# Tuning a minibinder against a Lampyrinae single domain-containing protein

The target was a single domain-containing protein from Lampyrinae, possibly one domain of it: MKMQIALVLSFALFSAALGWTSREQVEVDPEKCVSSDPNVGTLKVGISTLPDSCVRATCRPGMIDLAGCGVGSVGKPCYMSGEDLSKPYPECCPRPVCPA

The starting design was an 89-residue minibinder: QQQELVIVKSENDTIEIIEETDDYVTLLIIRKNGIETIIQVPYNLEPPKKEKEPSAGSPKIPGRKLNAWIEGNKLIVILDGHKYILKLQ

Modelled complex:
């Protein structure tokens, strides 16, 4: 009834997005998440942005979810822009830029 | 048309294809540290030119060739002769 439908729905939503997501199960703590990845470190419960990256992190008890920019390449005359860290994910992500 | 898929595992990491569409392939990566990552890899709009494929290079095999492996904290994907790099968490 609940979990299998939610899993399929969540997967379908991610399959339509340009980007990547990750999920890490962590020790349950009502106030924080301690990631095994030193680049993520310790997060407070809630939504945050990883330092100097276009990555949104969500900590909830027992779970860290990350969302980041996708991969891709382009050919001449196009090029990939840099990240725009003044904007929230996913608007901060690199995109193809093609001169006219 | 069937894709020819070549998946490379490291010792304790798993890379699986979980979705194929006309526009992209979706990979599930399960790291030794328990982190699961889902990434969409778009098909390249240009044909491969100079980079040699790491696969066997068999001609006339229908479909696409996908090779993927992990080097340190990076996922390396070769799709249709084009290389994509994702920094993993």
């Amino acid at each position: 009834m609940k979990m299998q439908i939610a899993l399929v729905l969540s997967f379908a939503l991610f399959s339509a997005a340009l980007g990547w997501t990750s999920r890490e199960q962590v020790e349950v703590d009502p106030e924080k998440c301690v990631s095994s990845d030193p680049n993520v470190g310790t997060l407070k419960v809630g939504i945050s942005t990883l330092p100097d990256s276009c990555v949104r992190a969500t900590c909830r008890p027992g779970m860290i979810d990350l969302a980041g920019c996708g991969v891709g390449s382009v050919g001449k005359p196009c090029y990939m822009s840099g990240e725009d860290l003044s904007k929230p994910y996913p608007e901060c992500c690199p995109r193809p830029v093609c001169p006219a | 048309q069937q894709q020819e898929l070549v998946i490379v595992k490291s010792e304790n990491d798993t890379i699986e294809i979980i979705e194929e569409t006309d526009d992209y392939v979706t990979l599930l990566i399960i790291r030794k540290n328990g982190i699961e990552t889902i990434i969409q890899v778009p098909y390249n709009l240009e044909p491969p030119k100079k980079e040699k494929e790491p696969s066997a290079g068999s001609p006339k095999i229908p479909g696409r060739k996908l090779n993927a492996w992990i080097e340190g904290n990076k996922l390396i994907v070769i799709l249709d002769g084009h290389k994509y790099i994702l920094k993993l968490q």

The site included the target's strand from Trp20 to Glu24 and a loop around Val71. The binder's fourth strand paired with that strand through backbone hydrogen bonds, while hydrophobic binder side chains gathered around the target's Trp20 and Val71.

Every structure and outcome described here was computed rather than measured. Each trial mutated the baseline, meaning the best design so far.

## The paired strand and its surroundings

Trial 1 made Q40N, shortening a fourth-strand glutamine that grazed the target's Ser15 to Gly19 and Val71. The variant ranked about level with the baseline and was not kept. Asparagine retained some of those glancing contacts, suggesting that the amide's reach mattered little in this pose.

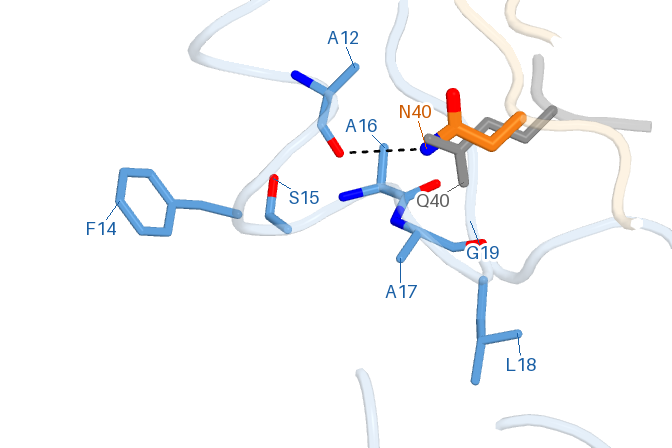
Q40N beside target Ala12 and Phe14 to Gly19, with the old side chain gray, the new one orange and the target's residues blue. Each close-up shows one of several predicted models, with close polar atoms joined by dashes; some don't hold up in repeat predictions, and the text doesn't count them.

Trial 2 introduced E36H, where the binder's Glu36 shared a backbone hydrogen bond with the target's Arg23. It scored below the baseline, and the complex could not be modelled reliably. Histidine has the same backbone groups, so the cost may have come from removing a negative charge near the arginine.

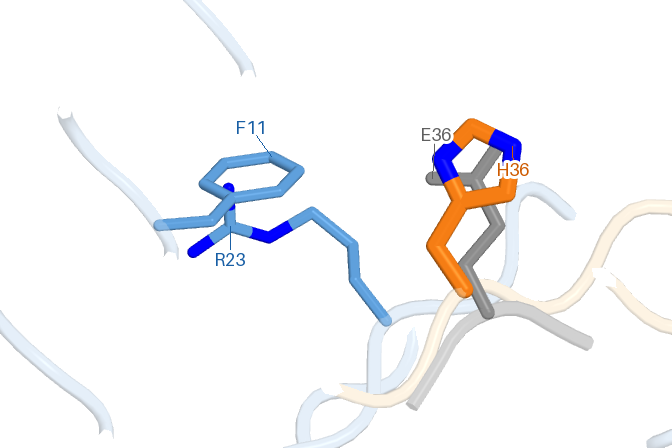
E36H with target Phe11 and Arg23.

Trial 3 combined I35K and Y84I. The binder's Ile35 lay against target Glu24, and its seventh-strand Tyr84 covered target Val71 and Gly72. The pair ranked worse and gave no dependable pose. Lysine could in principle pair with glutamate, but losing a strand-favoring isoleucine or a broad aromatic ring may have mattered more.

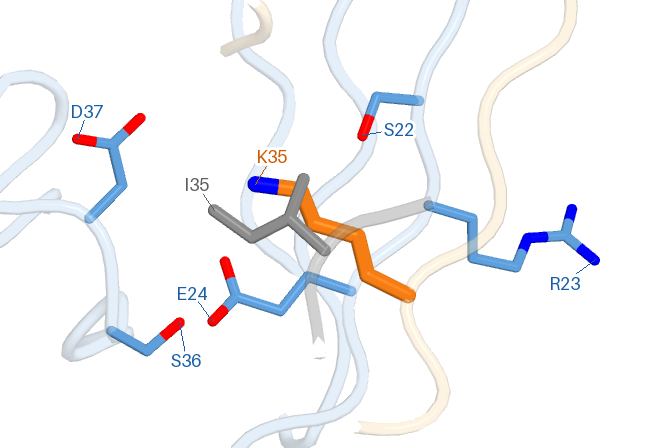
I35K among target Ser22, Arg23, Glu24, Ser36 and Asp37.

Trial 4 returned to the glutamate opposite target Arg23 with E36R. This scored below the baseline, leaving the binder's placement uncertain. Both histidine and arginine removed the acid, which fits a preference for negative charge here, although Glu36 had shown no salt bridge.

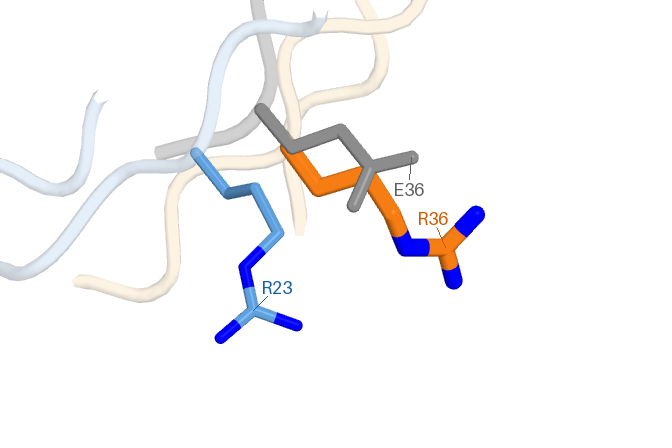
E36R next to target Arg23.

Trial 5 made E46F in a binder loop, where Glu46 rested on the target's Gly75. The design ranked worse, with no convincing arrangement of the chains. A glycine offers little surface for burying a phenyl ring, so a polar residue may have suited this spot better.

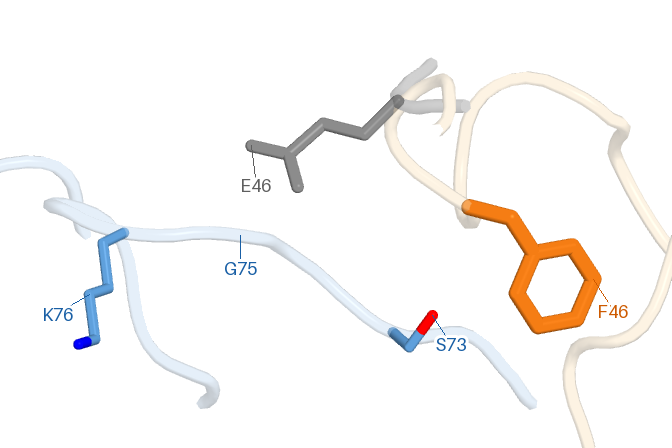
E46F laid onto the earlier design's pose, with target Ser73, Gly75 and Lys76.

Trial 6 put two aromatics into the fourth strand, I39Y and P42F. The binder's Ile39 had touched target Trp20 and Val71, and Pro42 also met that valine. The result fell below the baseline and had no trustworthy pose. Crowding or loss of proline's rigidity could have been responsible, but neither mutation was tested alone.

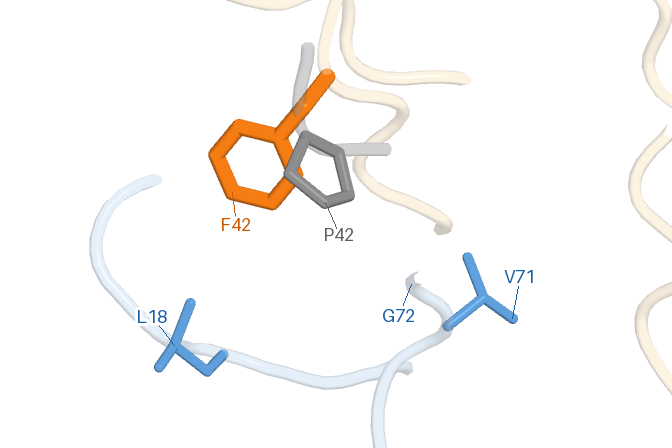
P42F laid onto the earlier design's pose, with target Leu18, Val71 and Gly72.

Trial 7 paired Q40D, at the glutamine skimming target Ser15 to Gly19 and Val71, with E46L, at the glutamate against target Gly75. It ranked worse, and its contacts could not be assigned with confidence. Both hydrophobic replacements of Glu46 had now fared poorly, though the new aspartate might equally have been the cause here.

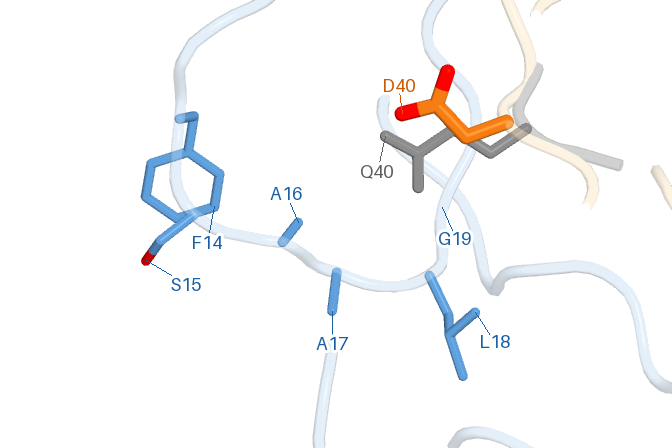
Q40D alongside target Phe14 to Gly19.

Trial 8 used G34Q to add a side chain to a fourth-strand glycine that only brushed target Arg23. The variant scored below the baseline, without a well-defined pose. Glycine may have allowed a backbone shape that glutamine adopts less easily. The starting design remained the baseline.

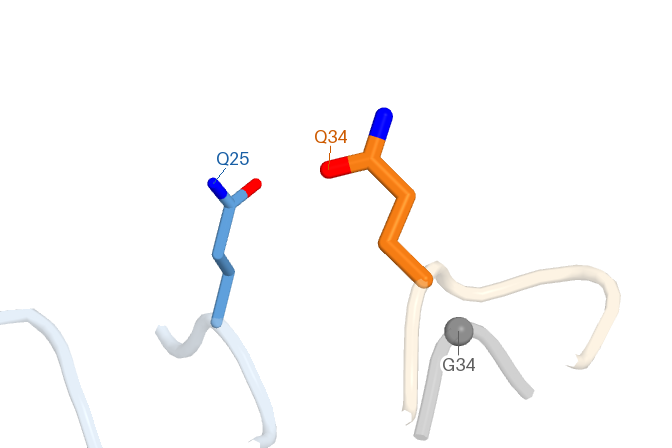
G34Q near target Gln25.

## Positions outside the contact surface

Trial 9 made L5G, removing a binder loop side chain that had no lasting contact with the target. It ranked far better and became the baseline. Gly5 made no steady contact either, but the pose shifted. The binder's Arg31 gained a salt bridge to target Asp37, Asn33 a hydrogen bond to target Ser36, and Leu45 packing against target Val71. Meanwhile, the binder's Tyr84 left target Val71 and Gly72, and Leu86 left target Trp20. The effect was presumably indirect, perhaps through a more flexible loop letting the binder settle differently.

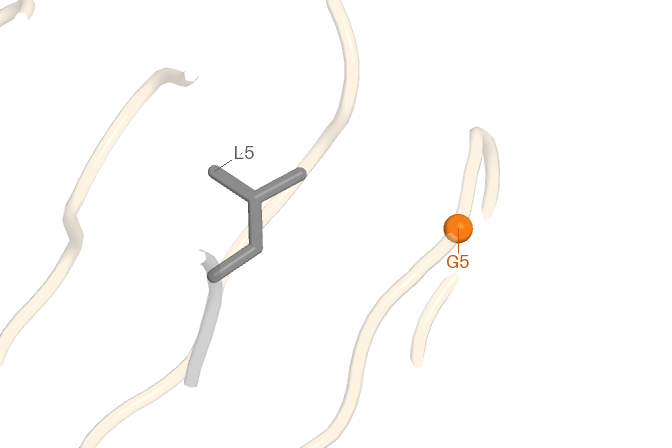
L5G, with the old binder laid onto the new pose and no target residue close enough to draw.

Trial 10 added I17Q to the L5G design, at a second-strand isoleucine with no steady target partner. It scored far below the baseline. Gln17 also stayed off the target, yet the pose moved and the contacts gained by the binder's Arg31, Asn33 and Leu45 disappeared. Its Tyr84 returned to target Val71 and Gly72, and Gln40 met target Ala16. Isoleucine may have supported the fold that presented the favored contacts.

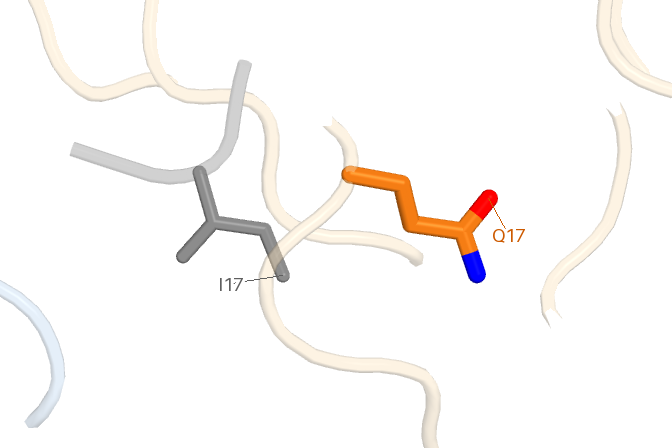
I17Q, with the old binder laid onto the new pose and no target residue within drawing range.

## Around the target's Trp20, Val71 and Glu83

Trial 11 made I39V, trimming a binder side chain that lay against target Trp20. The ranking was essentially unchanged, so the baseline stayed. Valine still reached the tryptophan, and the binder's Pro42 picked up target Leu18. A smaller branched hydrophobe apparently sufficed.

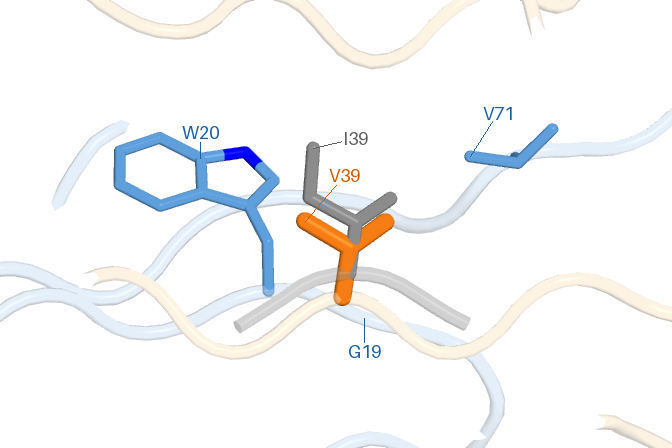
I39V with target Gly19, Trp20 and Val71.

Trial 12 tested I61Y at a binder loop isoleucine that also leaned on target Trp20. This design ranked worse. Tyrosine touched both Trp20 and Ser22 of the target, and the pose shifted. Accommodating the larger, more polar ring may have cost more than the added contact provided.

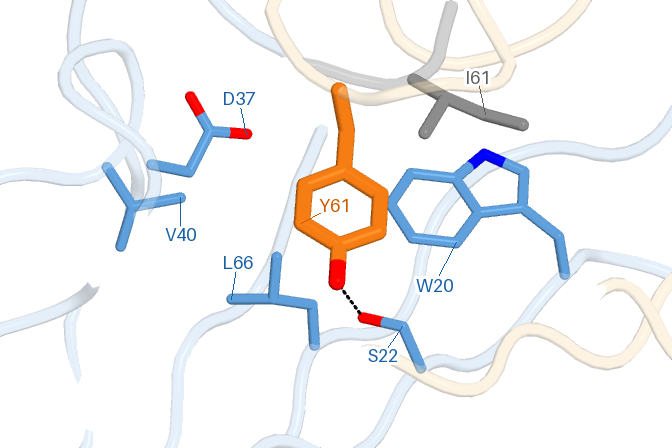
I61Y among target Trp20, Ser22, Asp37, Val40 and Leu66.

Trial 13 changed both of these partners of target Trp20, with I39F and I61L. It scored on a par with the baseline and was not carried forward. Both new residues kept the tryptophan contact, Phe39 also reached target Val71, and the binder's Pro59 joined in against Trp20. The patch seemed to accept varied nonpolar shapes, although opposing effects could have cancelled.

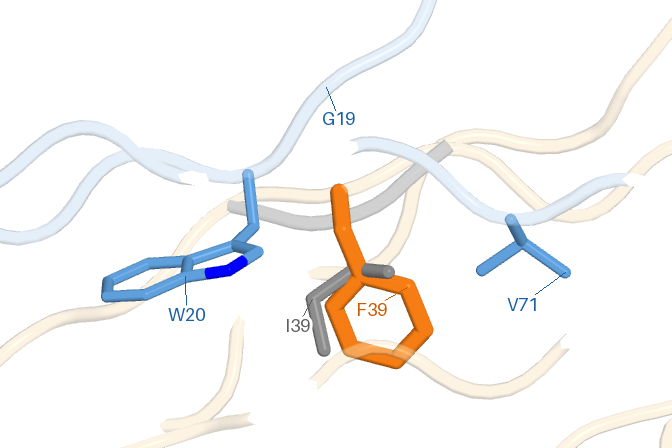
I39F beside target Gly19, Trp20 and Val71.

Trial 14 combined P42R and K60Y. The binder's Pro42 sat against target Val71, while its loop residue Lys60 lay along target Glu83 and formed a salt bridge with it. The variant ranked far worse, and no reliable pose emerged. Tyrosine could not preserve the charge pair, and arginine put a charge at a hydrophobic contact. Either could explain the drop.

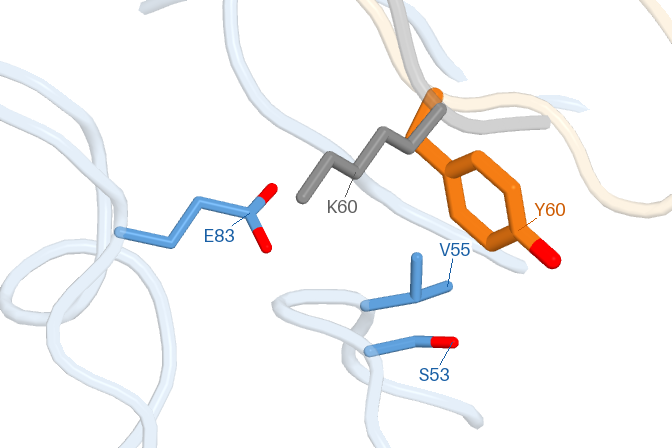
K60Y with target Ser53, Val55 and Glu83.

Trial 15 made I18V and I39V. The binder's second-strand Ile18 had only grazed target Val8, whereas Ile39 contacted target Trp20. The pair scored about the same as the baseline, which was retained. Val18 had no steady target contact and Val39 still met the tryptophan, again suggesting tolerance at position 39.

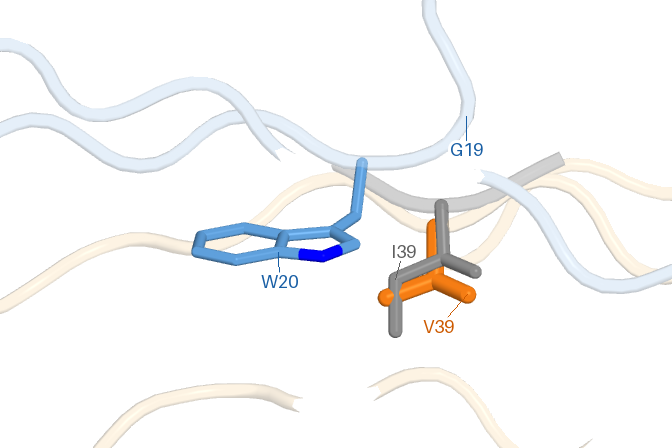
I39V next to target Gly19 and Trp20.

Trial 16 joined Q40N with L45I. In this baseline, the binder's Gln40 rested on target Leu18, and its loop residue Leu45 covered target Val71, Gly72 and Ser73. The variant ranked better, and both mutations were kept. Asn40 only brushed target Gly19 and Val71, while Ile45 held Val71 and Gly72. These reduced contacts did not explain the gain. Q40N alone had made little difference in trial 1, but in another pose, so L45I could not be given sole credit.

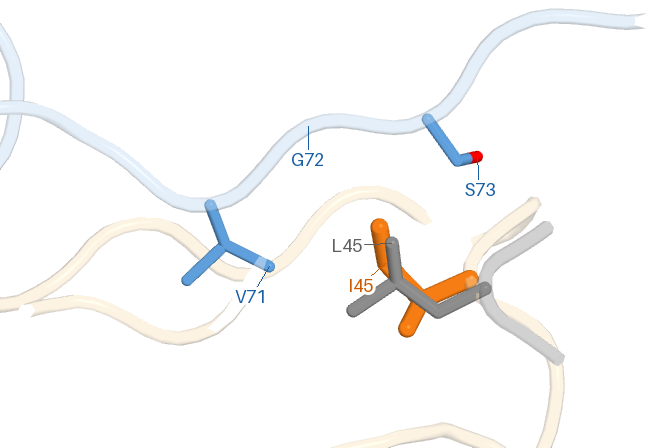
L45I against target Val71, Gly72 and Ser73.

## The interface as a whole

The best design carried L5G, Q40N and L45I, ranked far better than the start, and had a confidently predicted interface.

Its sequence was: QQQEGVIVKSENDTIEIIEETDDYVTLLIIRKNGIETIINVPYNIEPPKKEKEPSAGSPKIPGRKLNAWIEGNKLIVILDGHKYILKLQ

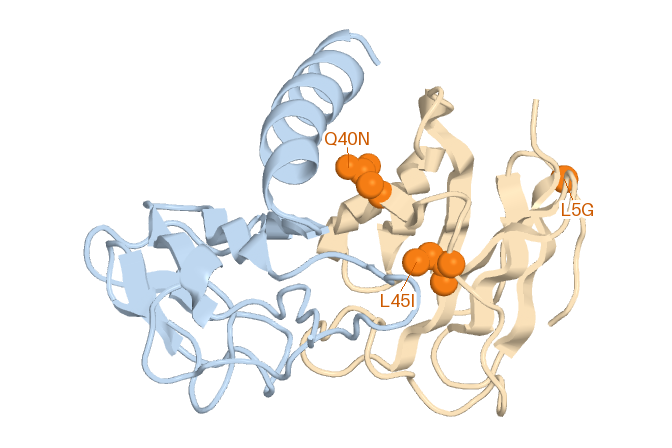
The whole final complex, with the target pale blue, the binder pale orange and the side chains that differ from the start as orange spheres.

The predictions favored a binder strand paired with the target's, with backbone hydrogen bonds from Glu36 and Ile38 to target Arg23 and Thr21. Alongside, the binder's Ile35 and Thr37 lay against target Glu24 and Ser22. Nonpolar side chains suited two patches: the binder's Ile61 and Pro62 met target Trp20, and its Pro42, Ile45 and Pro59 met target Val71. Nearby, its Asn44 and Gly57 hydrogen-bonded to target Ser73 and Gly72. The models also favored positive charges at binder positions 31 and 60, facing target Asp37 and Glu83, and a polar Asn33 for target Ser36.

Within the binder, the predictions preferred glycine to leucine at position 5 and isoleucine to glutamine at 17, while position 39 tolerated valine and, alongside I61L, phenylalanine. They argued against glutamine at 34, histidine or arginine at 36, phenylalanine at 46 and tyrosine at 61. Replacing Ile35, Pro42, Lys60 or Tyr84 also looked risky, though that evidence came only from paired mutations.